Side-chain requirements of a minibinder against WbnJ

The site considered here on WbnJ, an O-antigen biosynthesis glycosyltransferase from Escherichia coli, poses a problem of mixed chemistry. Its helices and loops place hydrophobic side chains among acidic and basic ones, so a binder must cover nonpolar surface while accommodating charges of both signs. Every structure and outcome described here is a computed prediction, and none rests on a binding measurement.

The target sequence is: MSLRILDMISVIMAVHRYDKYVDISIDSILNQTYSDFELIIIANGGDCFEIAKQLKHYTELDNRVKIYTLEIGQLSFALNYAVTKCKYSIIARMDSDDVSLPLRLEKQYMYMLQNDLEMVGTGIRLINENGEFIKELKYPNHNKINKILPFKNCFAHPTLMFKKDVILKQRGYCGGFNSEDYDLWLRILNECPNIRWDNLSECLLNYRIHNKSTQKSALAYYECASYSLREFLKKRTITNFLSCLYHFCKALIK

The starting design, a three-helix minibinder of 63 residues, is: MDFPDLYRKFKRNGRNPEFEREYEELKRKFRESMRRKYGGSPDYKEFEEDYDEFLRKFDEALK

Each trial makes a mutation in the parent sequence, meaning the best design up to that point, and is judged against it.

In the first trial, R8Q is predicted to weaken binding. Arg8, in the binder's first helix, lies against target Asp7, forms a salt bridge with it and hydrogen bonds to target Tyr109. Glutamine is shorter and neutral, so it cannot keep the ion pair. The variant has no reliably modelled pose, which leaves this explanation an inference.

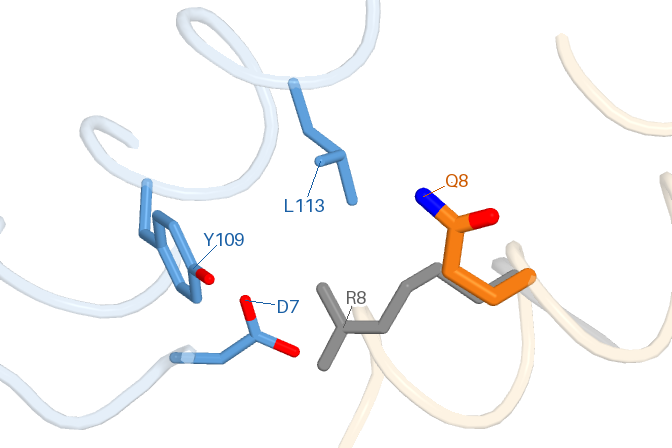
R8Q is overlaid on the parent pose near target Asp7, Tyr109 and Leu113, with the old side chain gray, the new one orange and target residues blue. Only one of the repeated predictions is pictured each time, with dashes for its possible hydrogen bonds; the text counts only contacts that most of the models share.

R8A, at the same position, also lowers predicted binding, and again the complex is uncertain. A methyl group can supply neither the salt bridge nor the hydrogen bond, and probably offers little in exchange. The binder keeps Arg8.

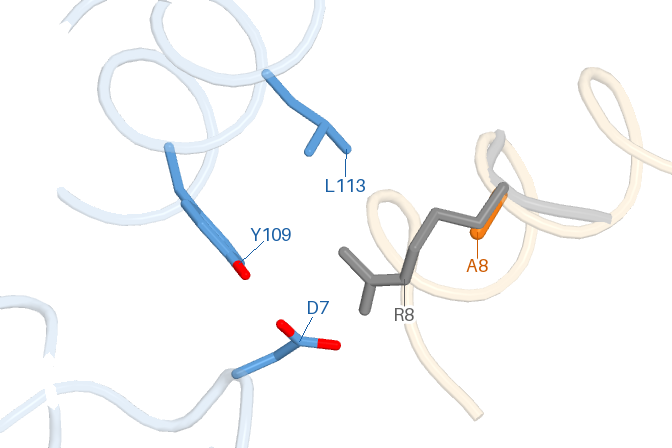
R8A is overlaid on the parent pose beside target Asp7, Tyr109 and Leu113.

The third trial, M1W, is predicted to weaken binding. Met1 sits in the binder's N-terminal loop and has no persistent contact with the target, while the tryptophan variant cannot be placed with confidence. The contacts do not explain this result, and the mutation is dropped.

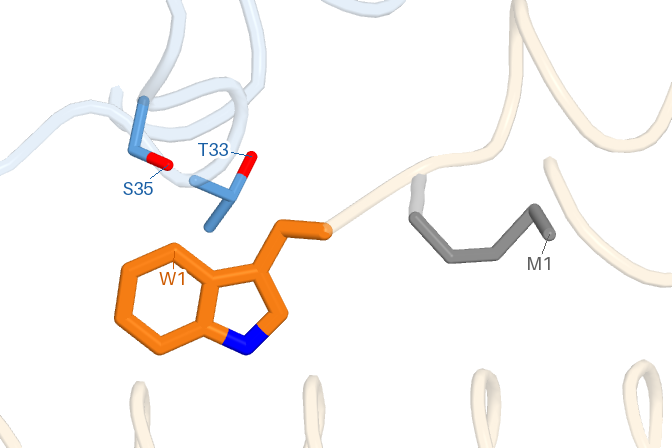
M1W is shown on the parent pose with target Thr33 and Ser35.

Weaker binding is predicted for F47V, in the binder's third helix. Phe47 rests on target Pro102, a favorable pairing of an aromatic face with a proline ring. Valine likely falls short of the proline and is also less suited to a helix. No dependable pose emerges, and Phe47 stays.

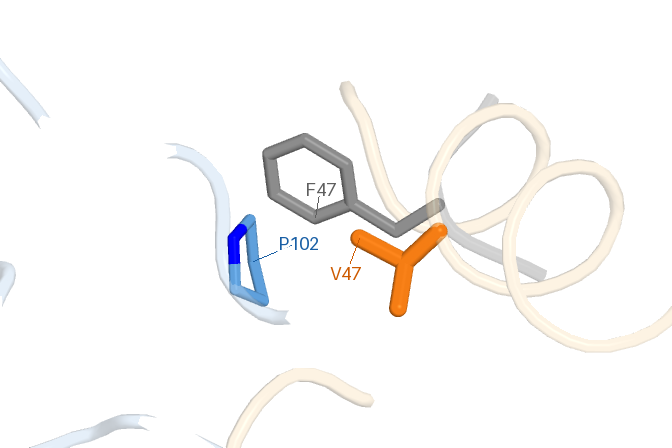
F47V is shown next to target Pro102.

In the fifth trial, Y38L is expected to weaken binding. From the binder's second helix, Tyr38 contacts target Asn31 and Pro102 and hydrogen bonds to the Asn31 backbone. Leucine lacks both the ring and the hydroxyl, and either loss could explain why the variant finds no clear placement. The starting design remains the parent sequence.

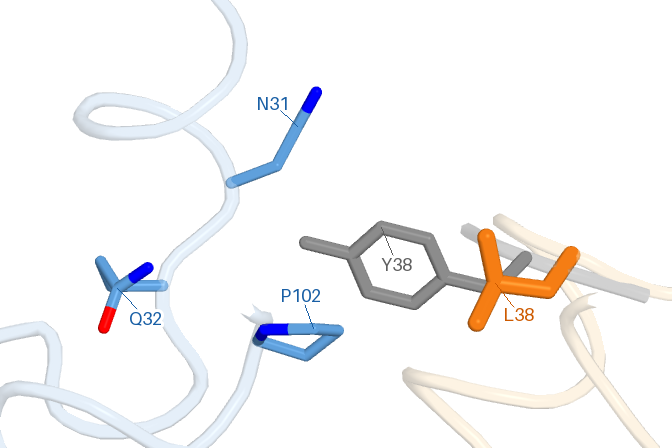
Y38L is laid onto the parent pose near target Asn31, Gln32 and Pro102.

The sixth trial, D2S, is predicted to strengthen binding greatly. Asp2, in the binder's N-terminal loop, touches and hydrogen bonds to target Tyr34, but it also brings a negative charge close to target Asp36. Serine stays against Tyr34 without the hydrogen bond. Elsewhere, binder Phe3 loses contact with target Met110, as does binder Lys37 with target Asn31. Relief of charge repulsion plausibly outweighs these losses, and D2S enters the parent sequence.

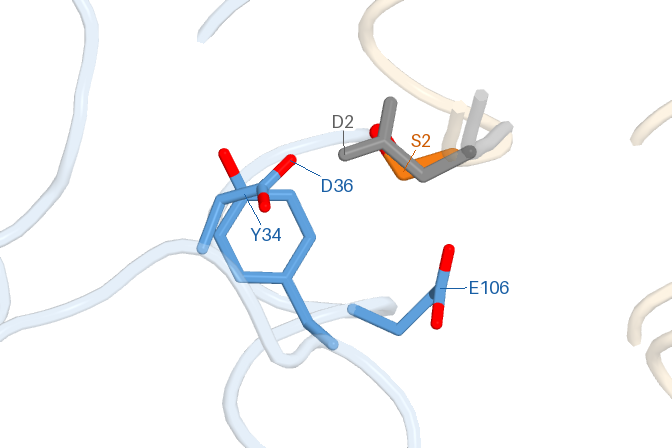
D2S is shown with target Tyr34, Asp36 and Glu106.

On this background, M34L weakens predicted binding. Met34, in the binder's second helix, makes no lasting target contact. Leucine only grazes target Pro102, while binder Lys37 regains target Asn31. These small changes do not account for the decline, and methionine is retained.

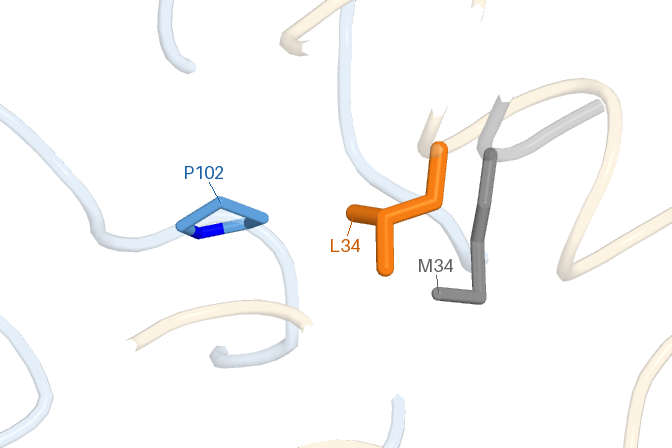
M34L is shown beside target Pro102.

With D50N, the eighth trial, predicted binding becomes far weaker. Asp50, in the binder's third helix, contacts target Leu103 and forms a salt bridge with target Lys107, although target Glu202 is also near. Asparagine keeps roughly the same shape without the charge, and the modelled complex becomes unreliable. The attraction to Lys107 appears to matter more than any repulsion from Glu202, and Asp50 stays.

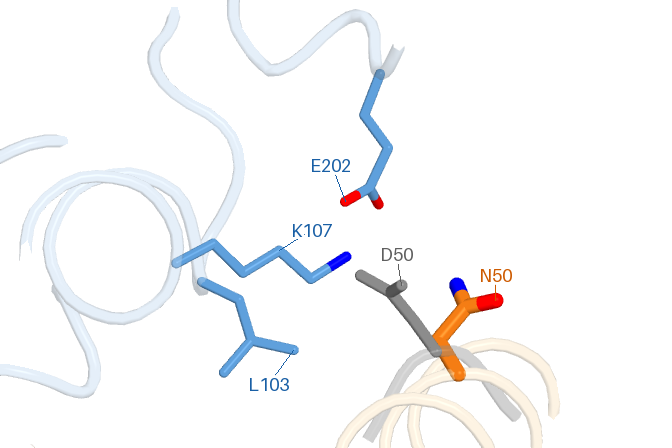
D50N is overlaid on the parent pose among target Leu103, Lys107 and Glu202.

In the ninth trial, D5R is predicted to strengthen binding. Asp5, in the binder's first helix, pairs with target Arg4 but lies near the like charge of target Asp36. Arginine reverses these relationships, forming salt bridges with target Asp7 and Asp36 and touching both, while also lying against the positive Arg4. Binder Arg8 loses a contact with target Leu113. As with D2S, removing an acid near Asp36 may contribute, alongside the new ion pairs. The parent sequence becomes D2S + D5R.

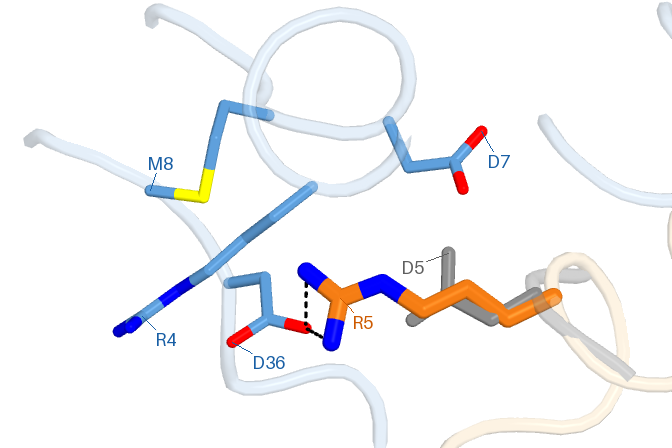
D5R is shown with target Arg4, Asp7, Met8 and Asp36.

The tenth trial repeats M34L in this parent sequence and leaves predicted binding about the same. Where methionine has no stable partner, leucine now brushes target Thr33. Binder Lys37 and Phe54 gain contacts with target Asn31 and Leu103, respectively, while binder Arg5 loses its packing against target Asp7 and Asp36, and binder Phe47 parts from target Thr33. The gains and losses may cancel, and the mutation is not carried forward.

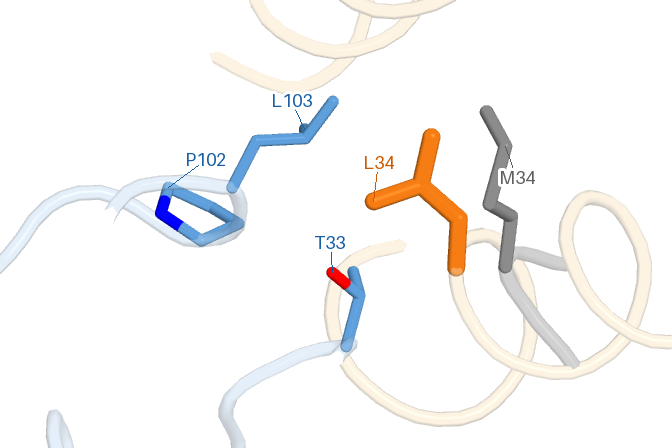
M34L is shown with target Thr33, Pro102 and Leu103.

F54L, in the binder's third helix, is predicted to weaken binding. The phenylalanine ring spans target Glu106, Lys107 and Met110, whereas leucine reaches only Lys107. Binder Asp50 gains a backbone hydrogen bond to Lys107, but this apparently does not repay the lost coverage. Phe54 is kept.

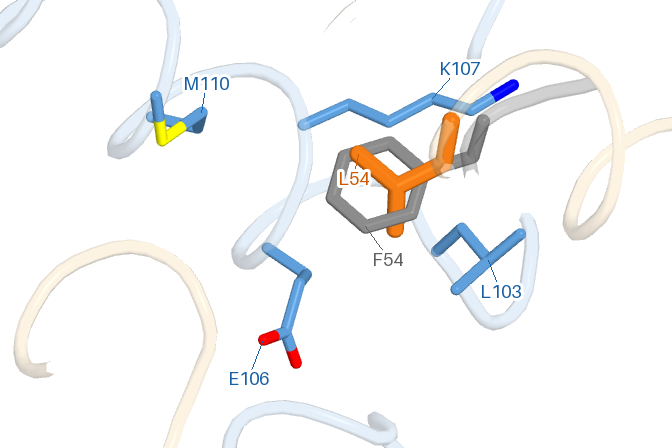
F54L is shown among target Leu103, Glu106, Lys107 and Met110.

The twelfth trial, R8I, has essentially no effect on predicted binding. The salt bridge to target Asp7 and the hydrogen bond to target Tyr109 give way to a hydrophobic contact with target Leu113. Isoleucine may thus provide compensation that glutamine and alanine do not. Those mutations belong to a different background, however, and binder Arg5 may now make Arg8 less necessary. The parent sequence is unchanged.

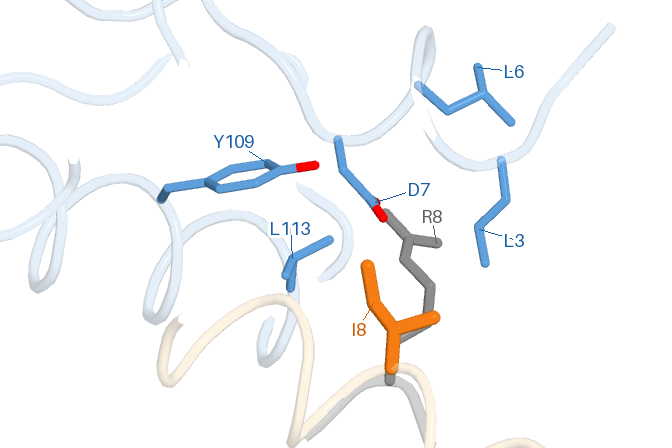
R8I is shown near target Leu3, Leu6, Asp7, Tyr109 and Leu113.

Much stronger binding is predicted for F30T, in the binder's second helix. Phe30 contacts target Thr33 and Leu103, and threonine keeps only Thr33. Around it the interface shifts: binder Met34, Lys37 and Tyr51 gain contacts with target Thr33, Asn31 and Leu103, respectively. Meanwhile, binder Phe47 leaves Thr33 and Leu103, and binder Arg5 no longer rests on target Asp36. One interpretation is that removing a bulky ring lets neighboring side chains settle more favorably. F30T joins the parent sequence.

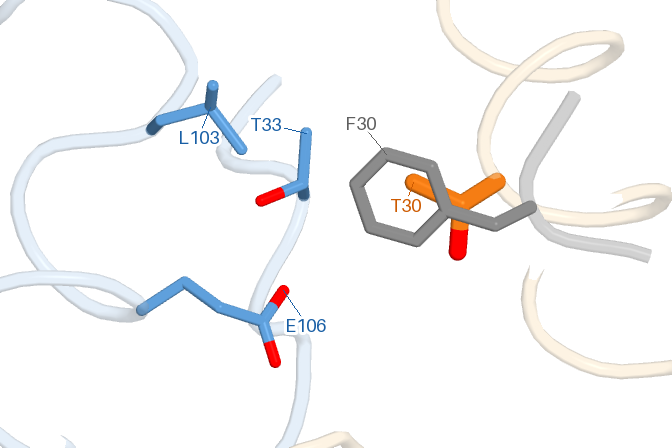
F30T is shown with target Thr33, Leu103 and Glu106.

In the fourteenth trial, F54K is predicted to weaken binding severely. Binder Phe54 now lies across target Glu106 and Lys107, and the lysine variant has no trustworthy pose. Like leucine, lysine removes the broad ring, and it may additionally be repelled by Lys107. The mutation is discarded.

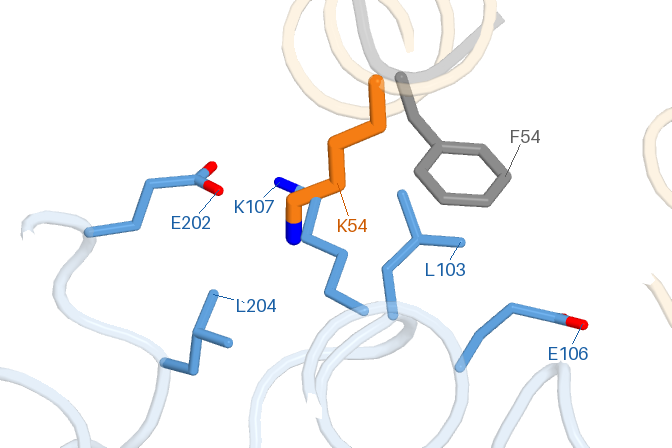
F54K is laid onto the parent pose near target Leu103, Glu106, Lys107 and Glu202.

F3R, in the binder's first helix, sharply weakens predicted binding. Phe3 sits against target Glu106 and makes a backbone hydrogen bond to it. Although arginine could in principle pair with that glutamate, no convincing complex results. The ring may help seat the start of the helix, or target Arg4 may repel the added charge. Phe3 is retained.

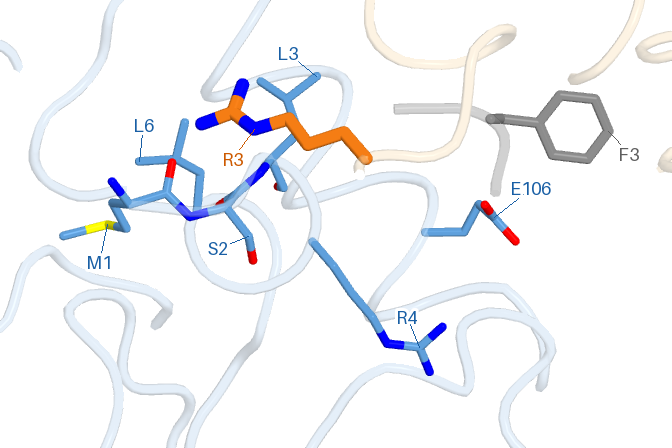
F3R is overlaid on the parent pose with target Leu3, Arg4, Leu6 and Glu106.

The best design overall is D2S + D5R + F30T, which has a confidently modelled interface and is predicted to bind far more strongly than the starting design.

Its sequence is: MSFPRLYRKFKRNGRNPEFEREYEELKRKTRESMRRKYGGSPDYKEFEEDYDEFLRKFDEALK

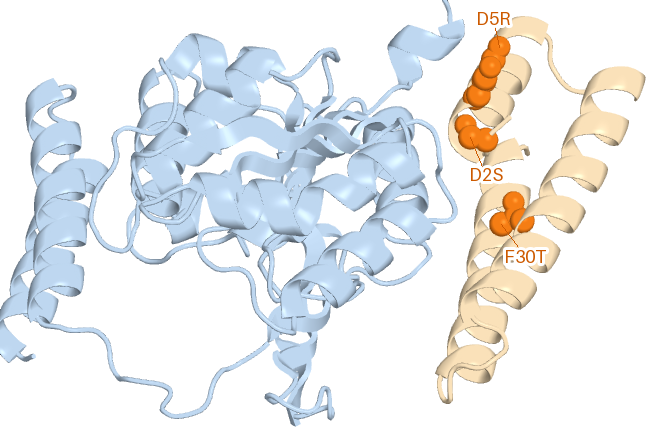
The whole final complex shows the target in pale blue and the binder in pale orange, with the side chains introduced by D2S + D5R + F30T as orange spheres.

Taken together, the predictions favor a binder whose interface is carried by aromatic side chains: Phe3 on target Glu106, Tyr38 on target Asn31 and Pro102, Phe47 on Pro102, and Phe54 across target Glu106 and Lys107. They also favor an acid at binder position 50, facing Lys107. Binder Pro4, Tyr7 and Phe58 cover target Met110, binder Tyr51 meets target Leu103, and binder Glu46 pairs with target Arg125, although no trial tests these positions.

Elsewhere on the binder, the predictions favor a small neutral residue at position 2, a compact one such as threonine at position 30, and arginine over aspartate at position 5, even though the Arg5 salt bridges do not persist in the final model. Position 8 suits arginine or, with Ser2 and Arg5 present, isoleucine. The choices to avoid are acids near target Asp36, a neutral amide at binder position 50, tryptophan at position 1, and smaller aliphatic or positively charged replacements of the kinds tried for the rings at positions 3, 38, 47 and 54.